The target was a DUF2442 domain-containing protein from Bacillota.

Target sequence: MIPRIRDIKTKDDYTLIVFFENDKVKEYNVKKLIKQNKNFEILKDKIIFNMVKVDPGGYGISWNDNIDLSEYELWINGKEIE

Starting minibinder: SLLEALLHHLGTAIDVIRKALAAGIAGEMKEPIIHAIKYAIHAMKQNGIDTTKIEKAFKELKEPFSEETLNEILKMLEAAYDKELKIYLSQ

Structure prediction before any mutation:
């Protein structure tokens, strides 16, 4: 079962810190997406990268209507932080 | 896998819509429903599924947000889920 996202923060080197509703925290780095996906290239701008917010309902996070990542992606491919 | 992600997003959107239709649509539920449908459509595209009809219904859902249009989208999601589940189980 994939938990919903409660909160999102960013840190240097294009890293997302994802807080899930089950109290787990994972890191997800977007540099690969920026290099491989044209839609994500605008995230090279650090100001834009830092504007990310959790979607209502917690099913994903969004930078705008066209740039988002689902809770599934962040959970499955994120790295747990201890 | 892309197929497992697809089944997750289809199932999530179906569950959200079924609950909303059963309880009656409250204003605060509209945005969660919209985002759940969005992720299901994204996953369908990633799996090479034609999303033309569901995208049209999704655009119409926003003006106005109606149970009739929502039920139409639900039927499309359920059909896609049943089809893709059969493919998944055949592997």
């Amino acid at each position: 079962m994939i938990p919903r996202i409660r909160d999102i923060k960013t840190k240097d080197d294009y890293t997302l810190i994802v807080f899930f509703e089950n109290d787990k925290v994972k890191e997800y780095n977007v540099k690969k997406l920026i290099k491989q996906n044209k839609n994500f290239e605008i995230l090279k701008d650090k100001i834009i990268f830092n504007m990310v917010k959790v979607d209502p309902g917690g099913y994903g996070i969004s930078w705008n209507d066209n740039i988002d990542l689902s809770e599934y992606e962040l959970w499955i491919n994120g790295k747990e932080i201890e | 896998s892309l197929l497992e992600a697809l089944l997750h997003h289809l199932g999530t959107a179906i569950d959200v819509i079924r609950k909303a239709l059963a309880a009656g649509i409250a204003g605060e539920m509209k945005e969660p429903i919209i985002h759940a449908i969005k992720y299901a459509i994204h996953a369908m595209k990633q799996n090479g599924i034609d999303t033309t009809k569901i995208e049209k219904a999704f655009k119409e859902l926003k003006e106005p947000f109606s149970e009739e249009t929502l039920n139409e989208i639900l039927k499309m999601l359920e059909a896609a889920y049943d089809k893709e589940l059969k493919i998944y189980l055949s592997q």

All structures and changes in binding here were predicted, and none was measured.

The first variant of the binder was H8N+Y39M+H42L. Its H8 had packed against target I2, E71 and Y72 and hydrogen-bonded to E71, while H42 only grazed target D68. Binder Y39 had hydrogen-bonded to target D55 and the backbone of I61 and L69, lying against Y59, G60 and D68 through S70. The predicted outcome was a large loss of affinity. No reliable binding mode emerged, plausibly because two well-connected rings went at once.

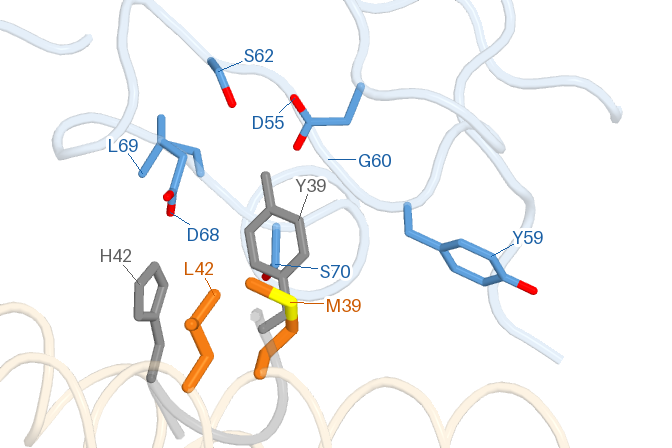
Y39M and H42L near target D55, Y59 and D68, with old side chains gray, new ones orange and target residues blue. Only one of the repeated predictions is pictured each time, with dashes for its possible hydrogen bonds; the text goes by what most predictions agree on, which may be fewer bonds.

A5Y+H8Y+H9Q altered the first helix, where A5 rested on target Y72, H8 bonded to target E71 and H9 to target S70. The prediction was much weaker binding. The complex could not be modelled with confidence; two added tyrosines may have crowded this patch.

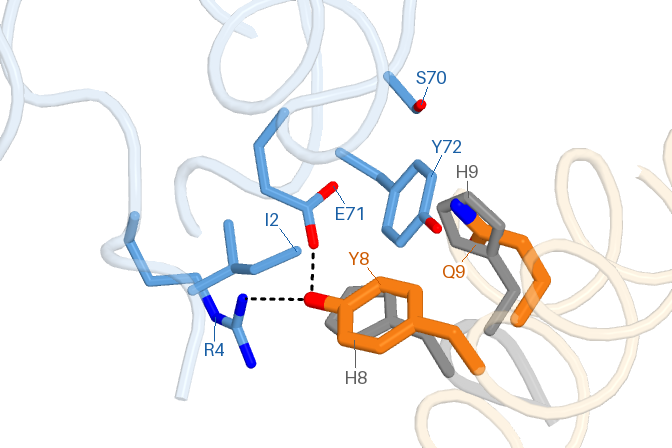
H8Y and H9Q near target I2, S70, E71 and Y72.

H8N+Y39N+H42Y again replaced the rings facing target E71, D55 and D68. Incorporating it was predicted to reduce affinity sharply. No dependable placement was found. Asparagine can hydrogen-bond, but probably lacked the reach and flat surface of H8 and Y39.

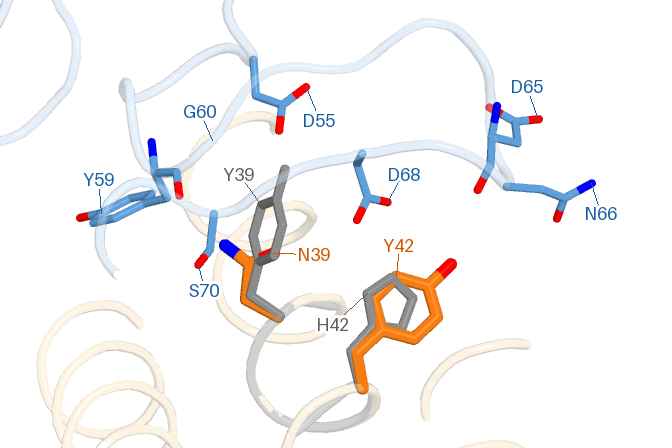
Y39N and H42Y, overlaid on the earlier design's pose, near target D55, Y59 and D68.

The binder was next changed by E4S, at a glutamate that only brushed target Y72. What followed was impaired binding in the model. Serine brushed Y72 too, while binder Y39 lost its bond to the target's L69 backbone. The local contacts did not explain this, though serine is a poorer helix former.

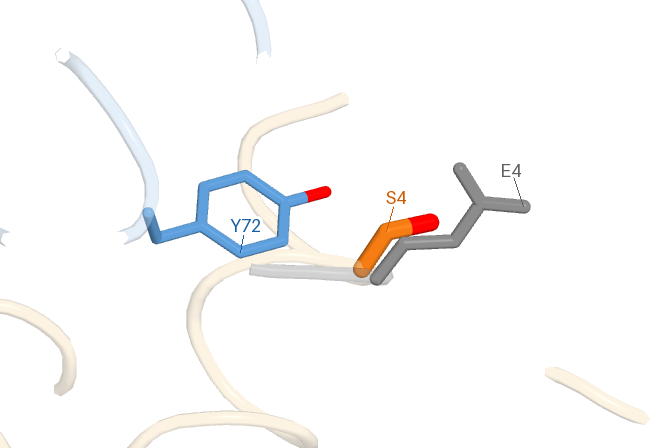
E4S beside target Y72.

H42K replaced the second-helix histidine that grazed target D68. It yielded a binder predicted to grip more firmly, and became the working design. The lysine packed against D68 and formed a salt bridge with it. A longer, reliably positive side chain likely suited this acidic spot.

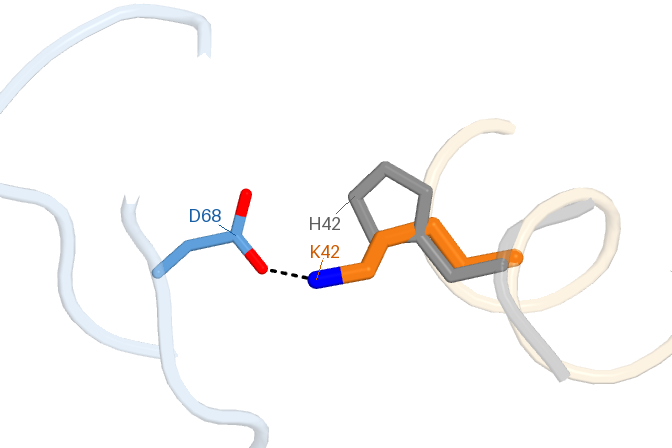
H42K beside target D68.

S1I+H8L+H35N changed a serine skimming target Y72, the histidine bonded to target E71, and another lying on target D55 and P56. The predicted outcome was a steep drop in affinity. The binder had no convincing pose. Leucine could not have kept the E71 hydrogen bond, one possible cause among several.

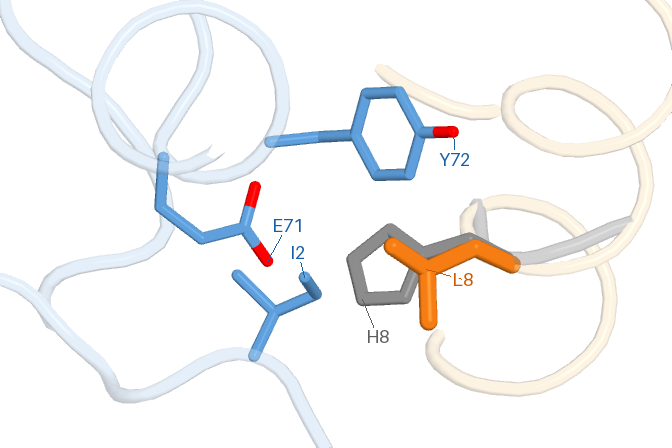
H8L, overlaid on the earlier design's pose, near target I2, E71 and Y72.

H8Y+E31H+P32L combined a mutation facing target E71 with two at a target loop, where binder E31 touched P56 and binder P32 touched P56 and G57. Binding was expected to weaken greatly. With the pose uncertain, the cause was too, but tyrosine may have been too long to stand in for H8.

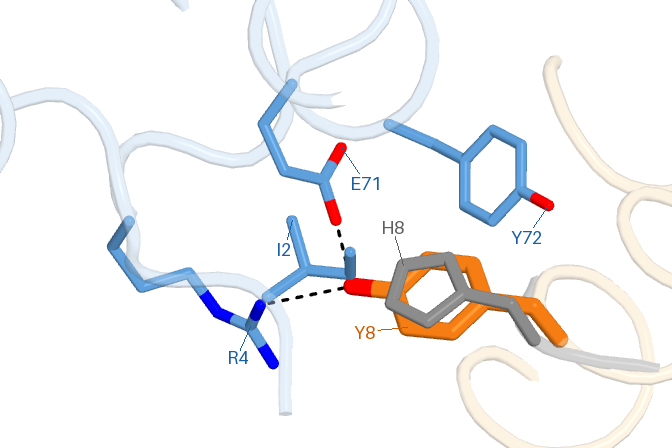
H8Y near target I2, R4, E71 and Y72.

P32F changed only the proline lying on target P56 and G57. Incorporating it was predicted to reduce affinity. Phenylalanine touched the same two residues, so its extra bulk found no new partner and perhaps fitted the loop less well.

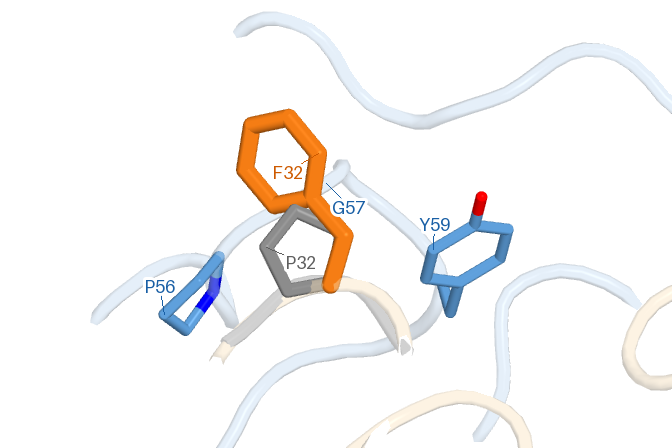
P32F near target P56, G57 and Y59.

E31M+A36P+Y39R changed the residues on target P56 and Y59, along with the tyrosine bonded to target D55. What followed was severe impairment of modelled binding. Binder R39 formed salt bridges with target D55 and D68, but lost most of the tyrosine's packing, and neither M31 nor P36 held a steady contact. A mid-helix proline probably distorted the helix as well.

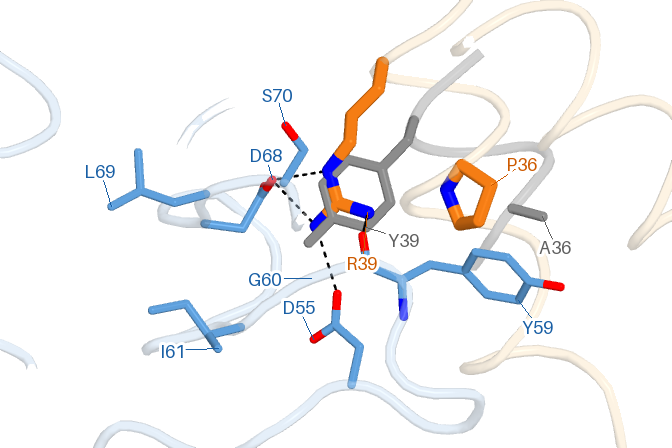
Y39R and A36P near target D55, Y59 and D68.

E31D+P32E+H35S changed three residues that all touched target P56, with P32 also on target G57 and H35 on target D55. The resulting binder was predicted to hold on more tightly, and became the working design. Its D31 and E32 kept the earlier contacts, while S35 only skimmed target D55, P56 and Y59. Removing a helical proline or relieving crowding might have helped, but no mutation could be credited alone.

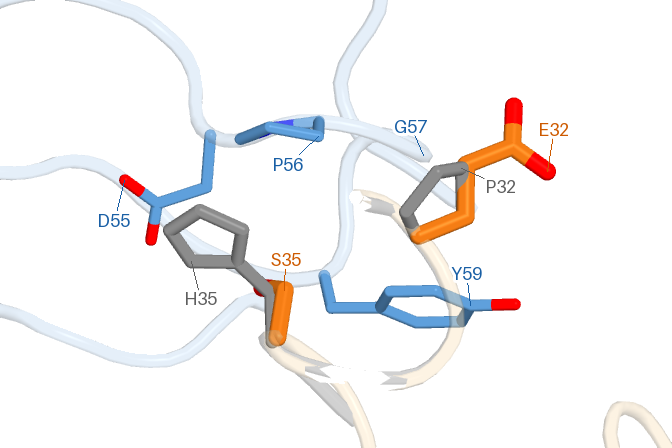
P32E and H35S near target D55, P56, G57 and Y59.

In D31K+A36V+F58Y, the original residues touched target P56, target Y59 and nothing steadily, respectively. The predicted outcome was a gain of affinity, and all three were carried forward. Binder K31 stayed on P56, V36 stayed on Y59, and Y58 remained off the interface. Binder V16 now also packed on Y59, and Y39 gained a bond to the target's L69 backbone. Snugger nonpolar packing around Y59 was a plausible explanation, though valine was never tested alone.

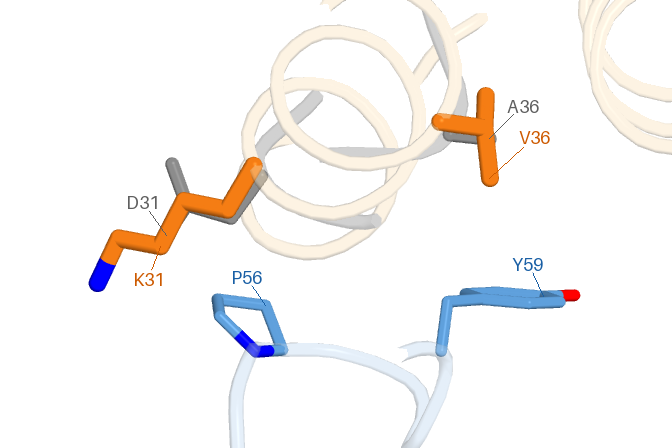
D31K and A36V near target P56 and Y59.

E4R+E32K+S35K put positive charges where the binder grazed target Y72, packed on target P56 and G57, and skimmed target D55. Binding was predicted to be far weaker. Binder K35 formed a salt bridge with D55, but binder K38 lost its own, suggesting competition for one carboxylate. Binder K32 also sat close to the target's R4, a likely repulsion.

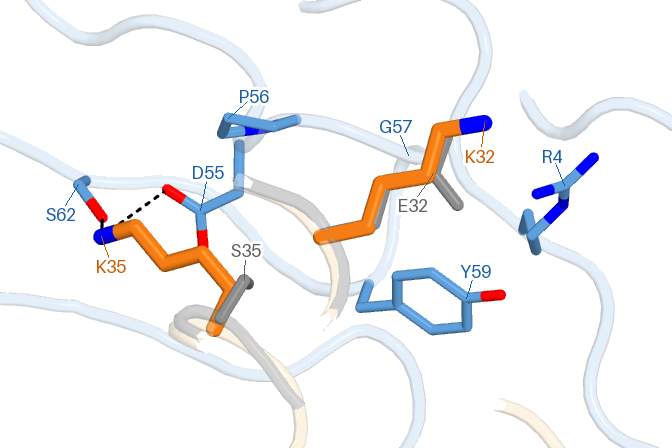
E32K and S35K near target R4, D55, P56 and S62.

H8K+V16A+K31Y replaced residues contacting target E71, Y59 and P56, respectively. Incorporating it was predicted to cut affinity heavily. Binder K8 still packed on target I2 and Y72 but no longer engaged E71, despite its opposite charge. Binder A16 hardly reached Y59, while Y31 stayed on P56. The lost hydrogen bond and thinner packing probably both mattered.

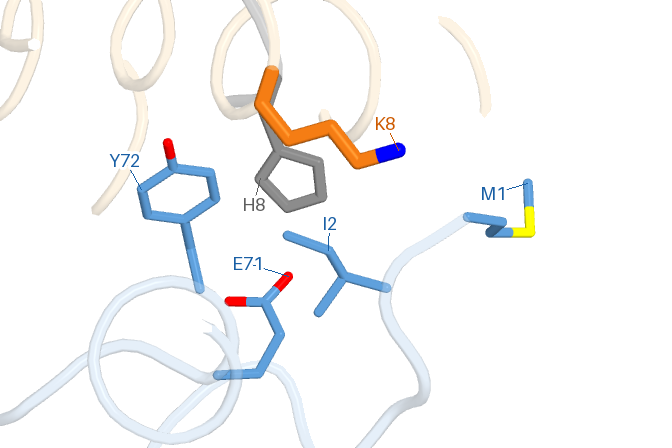
H8K near target M1, I2, E71 and Y72.

The binder was then changed by A5R+E32D+S35R, at residues on target Y72, on the P56 loop and just touching target D55. What followed was greatly impaired binding in the model. New salt bridges joined binder R5 to target E73 and binder R35 to target D55 and D68, and binder D32 bonded to the target's G57 backbone. However, binder K38 and Y39 both lost their bonds to D55. Again, a long positive residue at 35 seemed to displace existing partners.

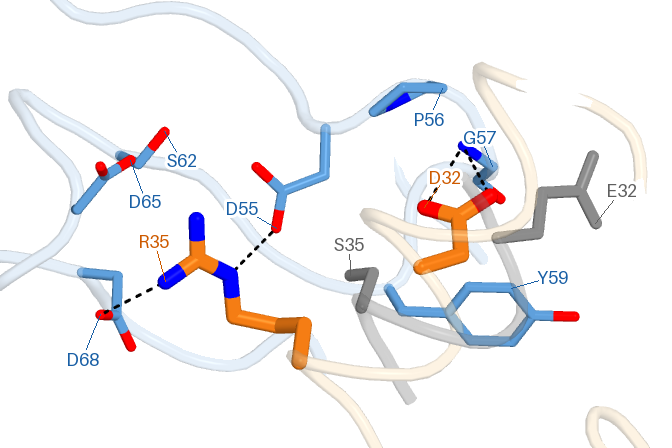
E32D and S35R near target D55, G57 and D68.

N71R altered a residue in the binder's fourth helix with no steady target contact. It yielded a binder predicted to grip about as firmly, and was not kept. The arginine made no lasting contact either, which probably explained the indifference.

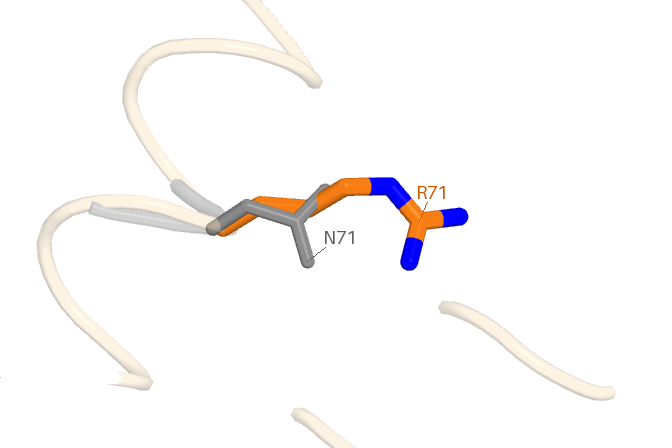
N71R, with no target residue close enough to draw.

K31E+K53E+K56A removed three binder lysines, of which only K31 steadily touched the target, at P56. The predicted outcome was a loss of affinity. Binder E31 still packed there and the other two stayed clear, so contacts offered no explanation. A more negative binder may have suited the acidic site less well.

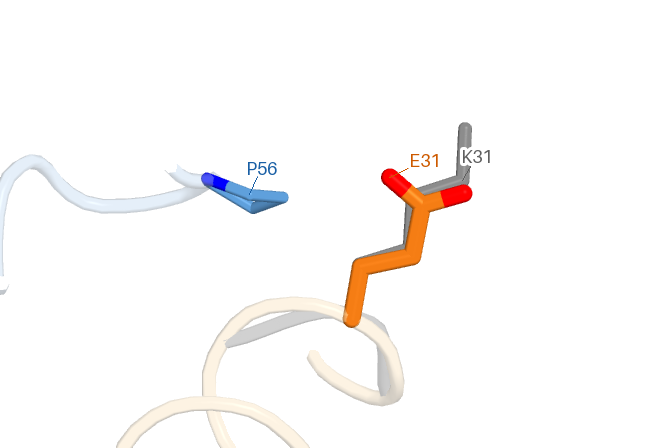
K31E beside target P56.

S1F+H9L+K38H changed the serine near target Y72, the histidine bonded to target S70, and the lysine bridging target D55 and D68. Binding was expected to weaken substantially. Binder F1 and L9 made only glancing contacts, and H38 hydrogen-bonded to D68 and packed on it without engaging D55. Losing both salt bridges and the S70 bond was the likely cost.

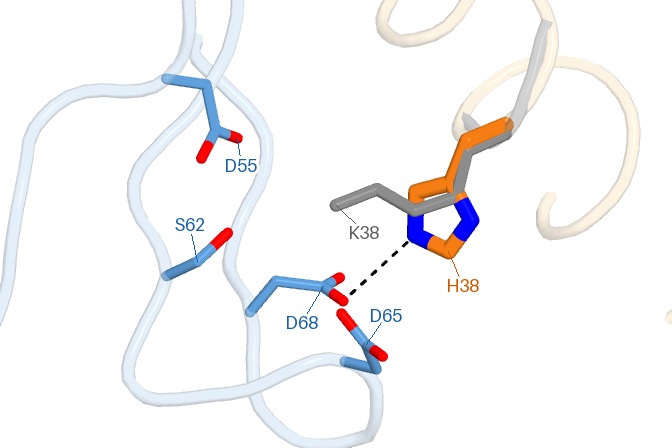
K38H near target D55, S62 and D68.

A5Y+A20Y+K42Q replaced an alanine on target Y72, another with no steady contact, and the lysine paired with target D68. Incorporating it was predicted to lower affinity. Neither tyrosine found a new partner, and binder Q42 offered D68 only a hydrogen bond. This fitted the earlier suggestion that positive charge helps at 42.

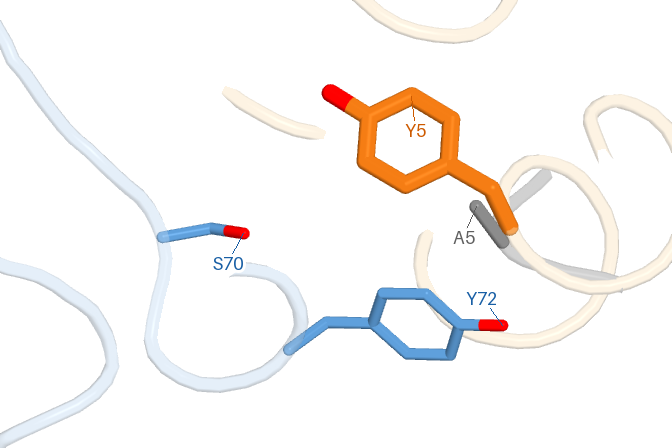
A5Y near target S70 and Y72.

The best design overall combined H42K, E31K, P32E, H35S, A36V and F58Y, and was predicted to bind far better than the start, with a confidently modelled interface.

Final sequence: SLLEALLHHLGTAIDVIRKALAAGIAGEMKKEIISVIKYAIKAMKQNGIDTTKIEKAYKELKEPFSEETLNEILKMLEAAYDKELKIYLSQ

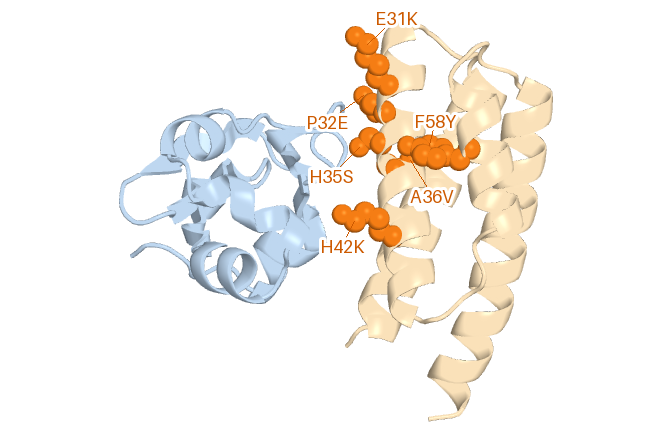
The final complex, with the target pale blue, the binder pale orange and side chains that differ from the start as orange spheres.

The predictions favored keeping binder H8 against target I2, E71 and Y72, and binder Y39 bonded to target D55 and the I61 and L69 backbone. Every variant replacing either fared much worse, although neither was mutated alone. They also favored binder H9 bonded to target S70, a small A5 on target Y72, and modest side chains at binder 12, 16 and 36 around target Y59, with valine at the latter two.

The target's D55 and D68 appeared to want well-placed positive charge: lysine at binder 38 for both, and at 42 for D68, the latter being the only gain traced to a single mutation. Near the target's P56 loop, the favored combination was binder K31, E32 and a small S35. The predictions argued against phenylalanine at 32 and serine at 4 and, less directly, against positive charge at 32, proline at 36, and lysine or arginine at 35, where new salt bridges came with the loss of existing ones.